Designing a minibinder for a Parabacteroides DUF1735 protein

A single valine stands out on this target, sitting in a loop where side chains from two binder helices close around it. The target is a DUF1735 domain-containing protein from an unclassified Parabacteroides, possibly just one domain of it, and the binder is an 84-residue helical miniprotein.

Target sequence: MKKATILLAVMAISLLSCGDDEKTELGNKEYKVKYEASVDKPDLYDVKVVYTVGNATSASDKENIKEQTVPSPFSYEVTLKSGVYVSLTVYPVYKGEGVDKSEGKVTGSISVDGVSKFEKTDNVLITSGFVLGF

Starting binder: SEEEEEKKLEKDAEKLRKILKEIAKMPTEDGAYVVAYLGIKYFRERFGLNKKELLLIASKVGKEEKDEDKKQANKYFVEVVENQ

In silico complex, binder last:
Amino acid sequence: MKKATILLAVMAISLLSCGDDEKTELGNKEYKVKYEASVDKPDLYDVKVVYTVGNATSASDKENIKEQTVPSPFSYEVTLKSGVYVSLTVYPVYKGEGVDKSEGKVTGSISVDGVSKFEKTDNVLITSGFVLGF
Amino acid sequence: SEEEEEKKLEKDAEKLRKILKEIAKMPTEDGAYVVAYLGIKYFRERFGLNKKELLLIASKVGKEEKDEDKKQANKYFVEVVENQ
């Protein structure tokens, strides 16, 4: 029986404490989140992307998290509410025959309302996340 | 050859150490398990590694790792591999 569940858990809402009356303002504000990913050798690799698309704080990966393998480059925009844990995980997926013997690199980035929050390049797996609005 | 197989294991161990760093960054146990699962898929989808090969890599890294957060990350990784 498979018990593994893909959950990009999960900043608890409690990590959003403000210390005053700003809870209503946080819950109402929306941000345009843009995810980007690419590989340096698109002839040899697709890119796996796993990223936040929903506003729910519960751990339903099919409603809040999207996972797909796509050709490089990848770009996606979504509007999300303040307090959501925004996350992006990327890695290269080999599409040649046999064992991958090349040194493929993946780049992943997240921006919020046009402002870069994260950008990293590595040859393995990259993950990054933060609570939106902070 | 044995030399080539050991070099491959060392390279895979280096890749796992990078993944353990990503697992260790997660603020929750559930997040750590998710990143561990994605790390397994990385090895499978890039190199075609099976369960036995993943456990061998994790055993090597576990014996050599001294950082407690990365040791714990390796335990999460092993747990997810064993539940495949």
């Amino acid at each position: 029986m498979k018990k593994a569940t893909i959950l990009l858990a999960v900043m608890a809402i409690s990590l959003l404490s403000c210390g005053d009356d700003e809870k209503t303002e946080l819950g109402n504000k929306e941000y345009k989140v843009k995810y980007e990913a690419s590989v340096d050798k698109p002839d040899l690799y697709d890119v796996k992307v796993v990223y936040t698309v929903g506003n729910a704080t519960s751990a339903s990966d099919k409603e809040n998290i999207k996972e797909q393998t796509v050709p490089s480059p990848f770009s996606y925009e979504v509007t999300l509410k303040s307090g959501v844990y925004v996350s992006l995980t990327v890695y290269p997926v080999y599409k040649g025959e046999g064992v991958d013997k090349s040194e493929g690199k993946v780049t992943g980035s997240i921006s919020v309302d046009g402002v870069s929050k994260f950008e990293k390049t590595d040859n393995v797996l990259i993950t990054s996340g933060f609570v939106l609005g902070f | 050859s044995e030399e080539e197989e050991e070099k491959k294991l060392e390279k895979d161990a280096e890749k796992l150490r990078k993944i353990l760093k990503e697992i260790a960054k997660m603020p929750t146990e559930d997040g750590a398990y998710v990143v561990a699962y994605l790390g397994i898929k990385y090895f499978r989808e890039r190199f075609g590694l099976n369960k036995k090969e993943l456990l061998l890599i994790a055993s090597k890294v576990g014996k050599e790792e001294k950082d407690e957060d990365k040791k714990q990350a390796n335990k999460y990784f092993v747990e997810v591999v064993e539940n495949q």

That valine is the target's Val124. The binder's first helix lies along the target stretch from Lys120 to Thr127, while its second crosses the strands carrying target Lys48, Val50 and Tyr91. Every structure here, and every gain, loss or tie, is computed rather than measured. Each round mutates the current lead, the best binder so far, and is judged against it.

What does Glu22Ala/Asp30Asn do to the starting binder?

Result: The modelled interaction is essentially unchanged, and the starting design remains the lead. In the first helix, alanine gives up the glutamate's salt bridge to target Lys120 and hydrogen bond to the Thr127 backbone. In the second, Asn30 gains a hydrogen bond to target Ser60 as the pose shifts. Loss and gain may offset each other.

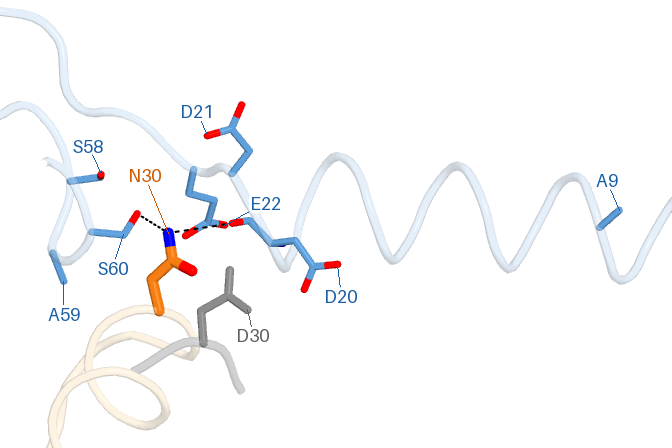
Asp30Asn near target Ser58, Ala59 and Ser60, with the old side chain gray, the new one orange and target residues blue. Here and below, any dashes link polar atoms that lie close in one sampled model; the description keeps to bonds found in a majority of the models.

How does Lys15Glu/Tyr42Ile fare?

Result: It ranks far lower, and the model cannot place the binder with confidence. Both original residues rest against target Val124, one from each helix, and the tyrosine also covers Tyr91 and Pro92. Isoleucine may be too short to span that surface, though the charge reversal could matter too.

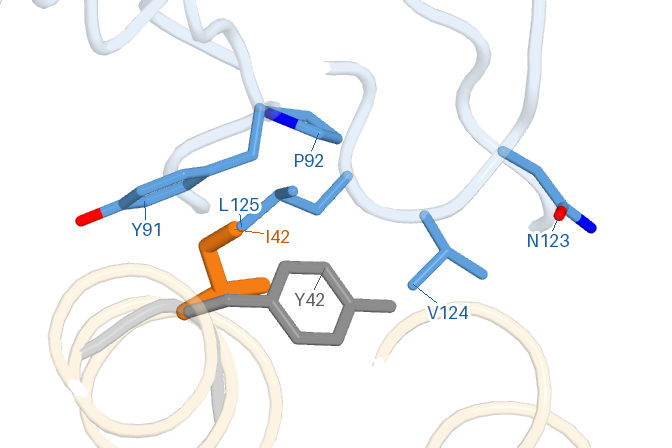
Tyr42Ile, laid onto the earlier pose, beside target Tyr91, Pro92 and Val124.

What about Glu22Val/Val34Ala/Gln84Leu?

Result: This binder is much less likely to bind, by the model, and has no reliable pose. Binder Val34 and Gln84 had little or no contact with the target. Valine at 22 cannot pair with target Lys120, but neither could the tolerated alanine, so the contacts leave this drop unexplained.

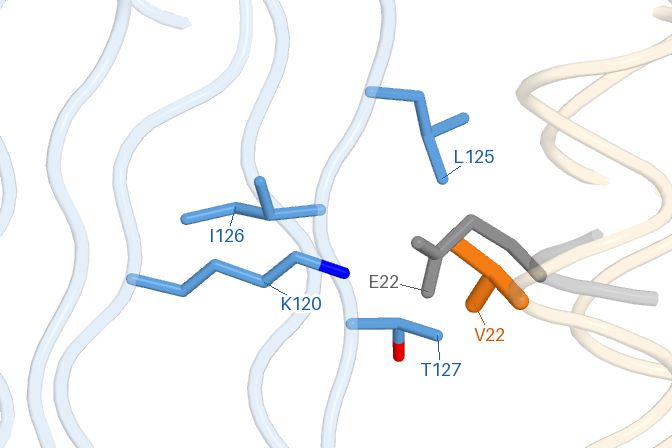
Glu22Val with target Lys120, Leu125, Ile126 and Thr127.

What happens with Tyr33Lys/Phe47Tyr, both in the second helix?

Result: The modelled interaction gets much stronger, and this becomes the current lead. Phe47 lay against target Asp100, whereas tyrosine's added hydroxyl hydrogen-bonds to Glu103 in the same acidic loop. The pose shifts, bringing binder Asp30 and Val34 onto target Ser60 and binder Glu22 onto Ile126, while binder Arg46 loses its salt bridge to Asp100. Position 33 makes no steady contact either way, which makes the hydroxyl the likelier cause, without proving it.

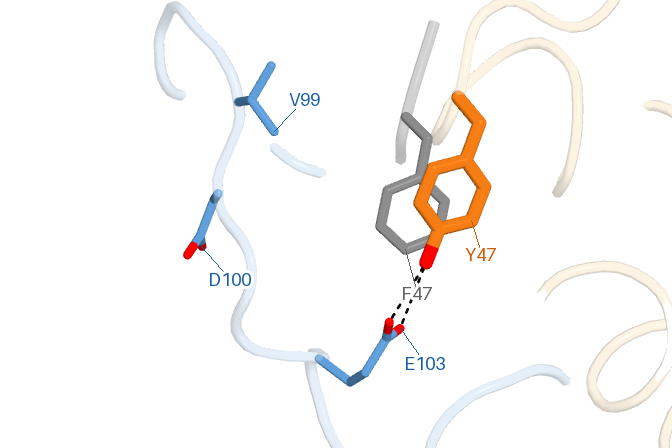
Phe47Tyr beside target Val99, Asp100 and Glu103.

How does the first helix take Lys18Tyr/Glu22Met?

Result: The pair is computed to be strongly unfavorable, with no trustworthy pose. Lys18 formed a salt bridge with target Asp122 and a hydrogen bond with Asn123, and Glu22 paired with target Lys120. Two neutral replacements remove both charge pairs at once, plausibly more than this helix can spare.

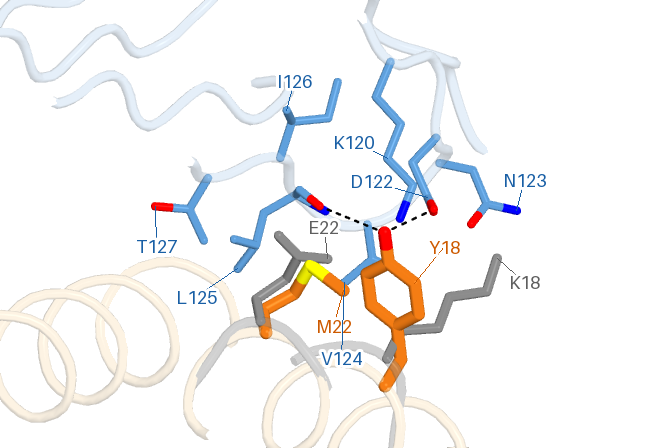
Lys18Tyr/Glu22Met along the target stretch from Lys120 to Thr127.

What comes of Glu22Phe/Tyr42Trp?

Result: The design ranks well below the lead. Phe22 leans on target Lys120, Ile126 and Thr127 but offers no salt bridge or hydrogen bond. Trp42 keeps target Tyr91 and Val124 and loses Pro92, while binder Ile19 comes off Val124. The bulkier rings may keep the helices from settling around that valine.

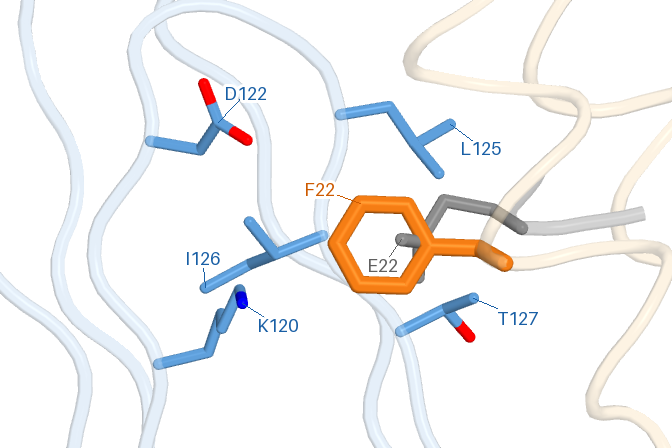
Glu22Phe against target Lys120, Ile126 and Thr127.

Where does Glu22Asp/Leu38Met/Glu45Ala land?

Result: Far below the lead, with no convincing placement on the target. Aspartate shortens position 22's reach toward target Lys120. Methionine replaces a leucine seated on target Val50 and Thr89, and alanine cannot make Glu45's salt bridge to Lys48 or hydrogen bond to Tyr91. With three contact points disturbed, none can be singled out.

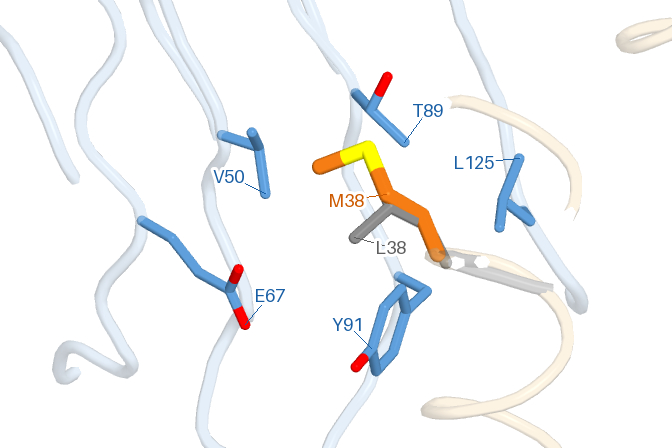
Leu38Met, laid onto the earlier pose, near target Val50, Thr89 and Tyr91.

What is the effect of Glu29Lys/Asp30Glu/Glu45Asp?

Result: The modelled interaction gets much weaker. Position 29 stays clear of the target. The longer Glu30 loses both of aspartate's hydrogen bonds to target Ser60, and the shorter Asp45 keeps Tyr91 but no longer pairs with Lys48. Both swaps preserve charge, which suggests that length matters at these acidic positions.

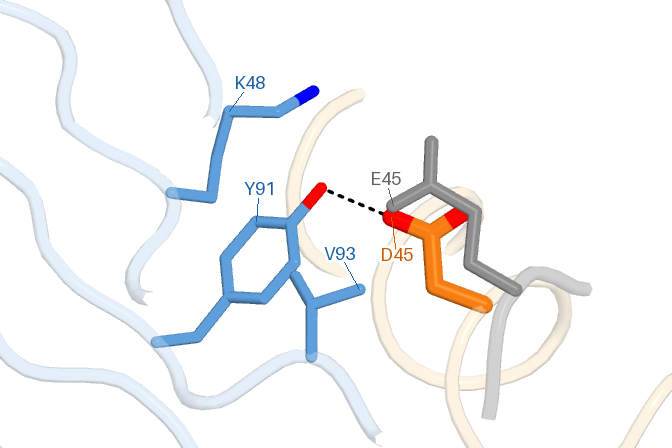
Glu45Asp with target Lys48, Tyr91 and Val93.

And Lys15Tyr/Asp30Glu?

Result: By the model, binding becomes far less likely. Tyr15 stays on target Val124 but trades the lead's salt bridge with Glu103 for a hydrogen bond. In a shifted pose, Glu30 leaves target Ser60 for Ser58 and Ala59. Asparagine kept a bond to Ser60 earlier, so the extra carbon may be the trouble, although glutamate is never tested alone.

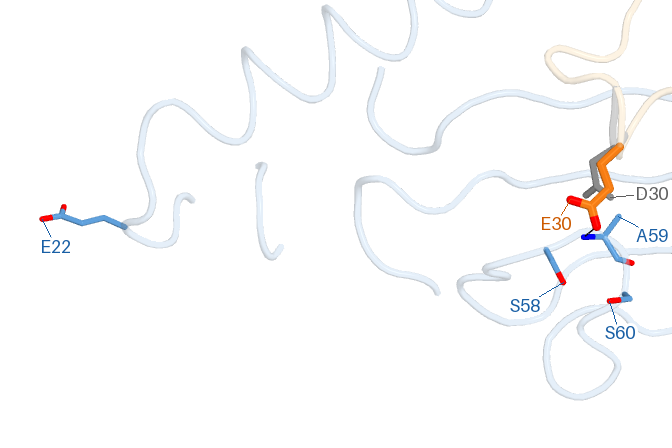
Asp30Glu beside target Ser58, Ala59 and Ser60.

How does the model judge Ile19Met/Glu22Lys?

Result: It ranks the pair far lower and settles on no dependable pose. Ile19 sat against target Val124, and methionine is a more flexible substitute. Lysine at 22 would bring a positive charge toward target Lys120, so repulsion is a reasonable guess.

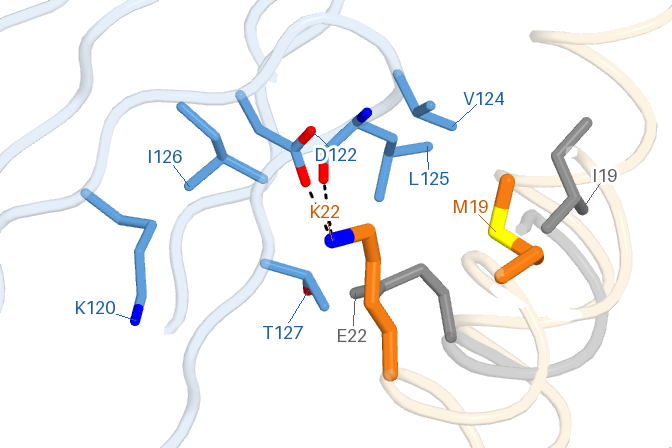
Ile19Met/Glu22Lys near target Lys120, Val124 and Thr127.

What changes with Glu22Gln/Val34Ser?

Result: The pair is computed to be favorable and takes over as the current lead. Gln22 gives up the salt bridge to target Lys120 but hydrogen-bonds to the backbone of both Leu125 and Thr127, as an amide that can donate and accept is suited to do. Ser34 leaves target Ser60 and just grazes Ala59, while binder Asp30 gains a hydrogen bond to the Ala59 backbone. The smaller residue may let that end of the helix sit closer, but either mutation could be responsible.

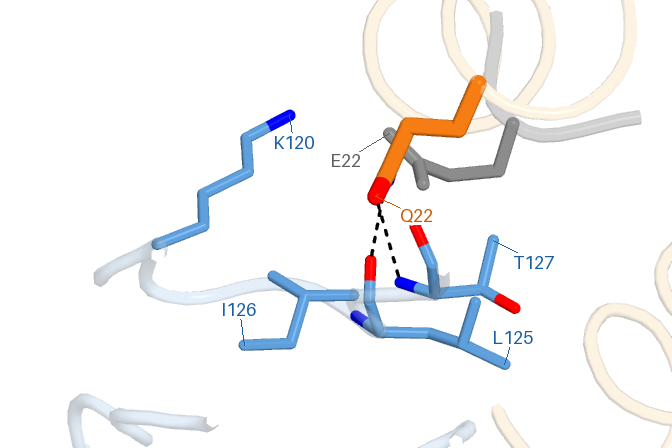
Glu22Gln with target Lys120, Leu125, Ile126 and Thr127.

What does Gly39Glu/Tyr47Phe do?

Result: The modelled interaction weakens sharply, leaving no credible pose. Gly39, in the second helix, just brushes target Leu125, so a glutamate there could be crowded against a hydrophobic side chain. Phenylalanine removes the hydroxyl at 47, though in this lead the tyrosine only skims target Glu103 and Asn123.

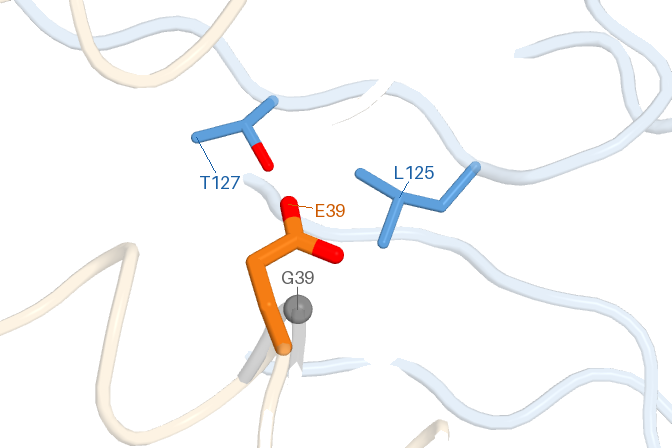
Gly39Glu next to target Leu125 and Thr127.

How does Gln22Glu/Lys25Ser/Asn83Ala compare?

Result: It ranks higher and becomes the current lead. Glu22 regains its salt bridge to target Lys120, Ser25 lightly touches Thr127, and position 83 in the fourth helix stays out of contact. Binder Lys15 also recovers its salt bridge to target Glu103. When Glu22 was present before, binder Lys25 sat close to target Lys120, so serine may allow the charge pair without that repulsion. Since Gln22 was also part of a gain, the better choice at 22 may depend on its neighbors.

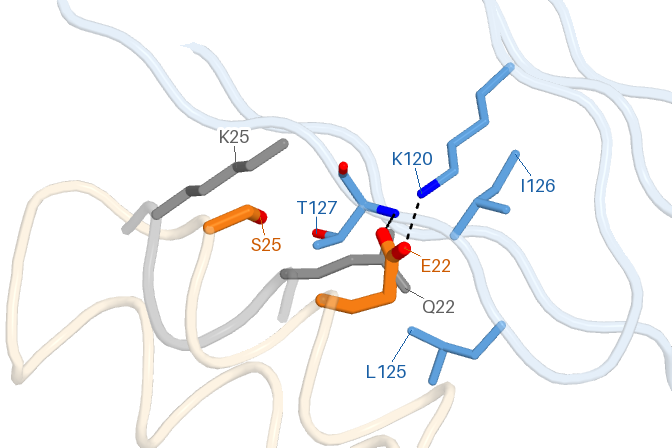
Gln22Glu/Lys25Ser near target Lys120, Ile126 and Thr127.

What follows from Lys18Ser/Val35Ile/Tyr42His?

Result: The combination is computed to be highly unfavorable. Ser18 reduces the salt bridge with target Asp122 to a hydrogen bond, while Ile35 rests on Thr127 as valine did. His42 still covers target Tyr91 and Val124 but loses the hydrogen bond that tyrosine makes to Glu103 in this lead. The pose shifts, and binder Lys15 and Glu45 lose their salt bridges too, losses that may outweigh Arg46's new backbone hydrogen bonds.

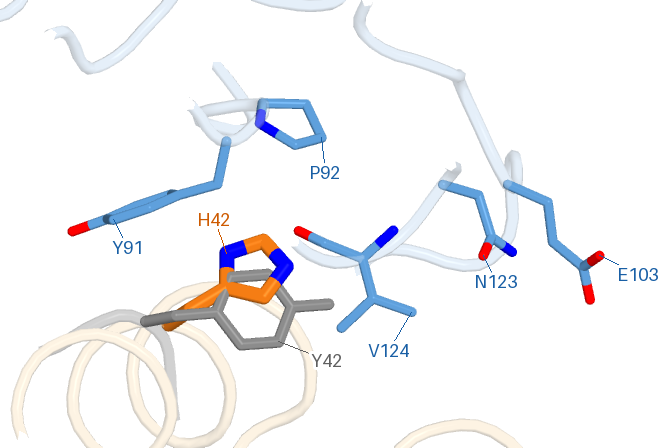
Tyr42His among target Tyr91, Pro92, Glu103 and Val124.

How about Thr28Trp/Glu29Leu/Tyr47His?

Result: This variant is much less likely to bind, by the model. Trp28, in the loop between the first two helices, finds new packing on target Leu15, Tyr85, Phe130 and Val131, and Leu29 makes a backbone hydrogen bond to the target's own Glu22. His47, however, loses tyrosine's bond to target Glu103 and has no steady partner. The added surface apparently cannot compensate, or brings costs of its own.

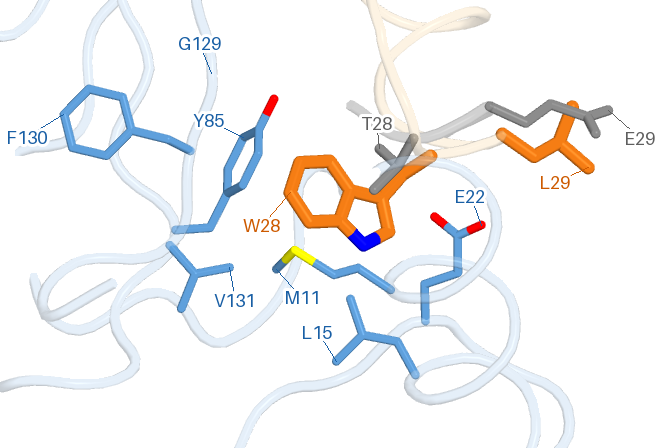
Thr28Trp/Glu29Leu near target Leu15, Glu22, Tyr85 and Phe130.

What does the second helix make of Gly31Trp/Gly39Phe/Tyr42Val?

Result: The design drops far down the ranking. Where the glycines hardly met the target, Trp31 spreads over Ser58, Ala59, Ile65, Tyr85 and Ser87, and Phe39 presses on Val124 and Leu125. Val42 retains only target Tyr91, and binder Ile19 also leaves Val124 as the pose moves. The new rings may wedge the binder out of position just as it loses the tyrosine's reach.

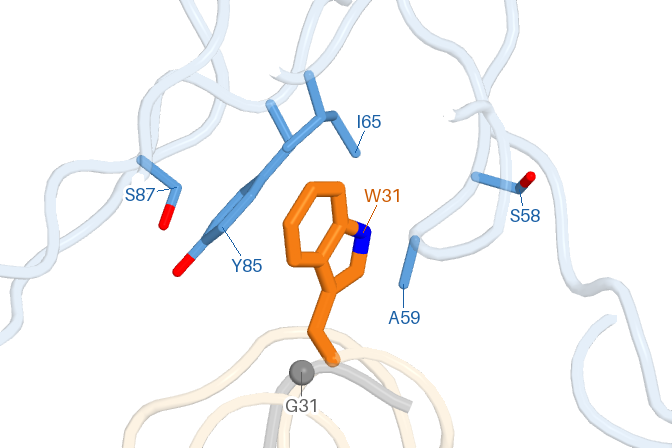
Gly31Trp with target Ser58, Ala59, Ile65, Tyr85 and Ser87.

What is the outcome of Glu22Tyr/Pro27Gly?

Result: The modelled interaction is much weaker. Tyr22 keeps the packing on target Leu125 through Thr127 and hydrogen-bonds to Asp122, but loses the Lys120 salt bridge and the Thr127 backbone bond. Glycine removes the proline's contact with target Gly129 and probably loosens the binder loop. Either change could contribute.

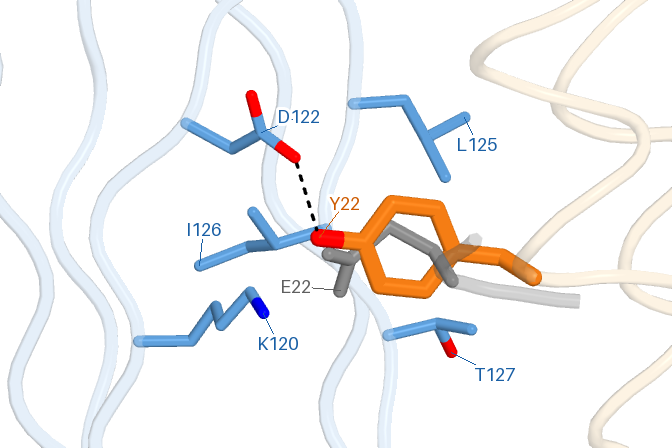
Glu22Tyr beside target Lys120, Asp122 and Thr127.

The best design overall comes from round 13. It carries Lys25Ser/Tyr33Lys/Val34Ser/Phe47Tyr/Asn83Ala, ranks far above the start and has a confidently predicted interface.

Final binder: SEEEEEKKLEKDAEKLRKILKEIASMPTEDGAKSVAYLGIKYFRERYGLNKKELLLIASKVGKEEKDEDKKQANKYFVEVVEAQ

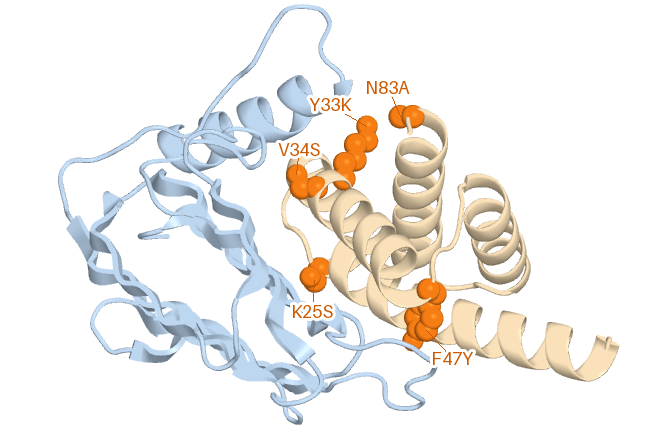
The final complex, with the target pale blue, the binder pale orange and side chains that differ from the start as orange spheres.

So what does this target want? The predictions favor a snug hydrophobic center ringed by matched charges. Binder Ile19, Tyr42 and the stems of Lys15 and Lys18 surround target Val124, while binder Leu38 rests on Val50 and Thr89 and binder Val35 on Thr127. Around them, binder Lys15 pairs with target Glu103, Lys18 with Asp122, Lys41 with Glu67, Glu45 with Lys48 and Arg46 with Asp100.

They also favor tyrosines at binder positions 42 and 47, both reaching target Glu103, and a short polar residue such as aspartate at 30 for target Ser60. Position 22 does best with glutamate or glutamine, which can hydrogen-bond to the target backbone, though alanine is tolerated in one pairing. The top design has small serines at 25 and 34.

The changes to avoid, by these predictions, are replacing either tyrosine or the lysines at 15 and 18, lengthening Asp30, shortening Glu45, putting a large hydrophobic or positive residue at 22, and filling the space at Gly31 or Gly39. Every round changes several residues together, so these are patterns across designs, and no single mutation's effect is established.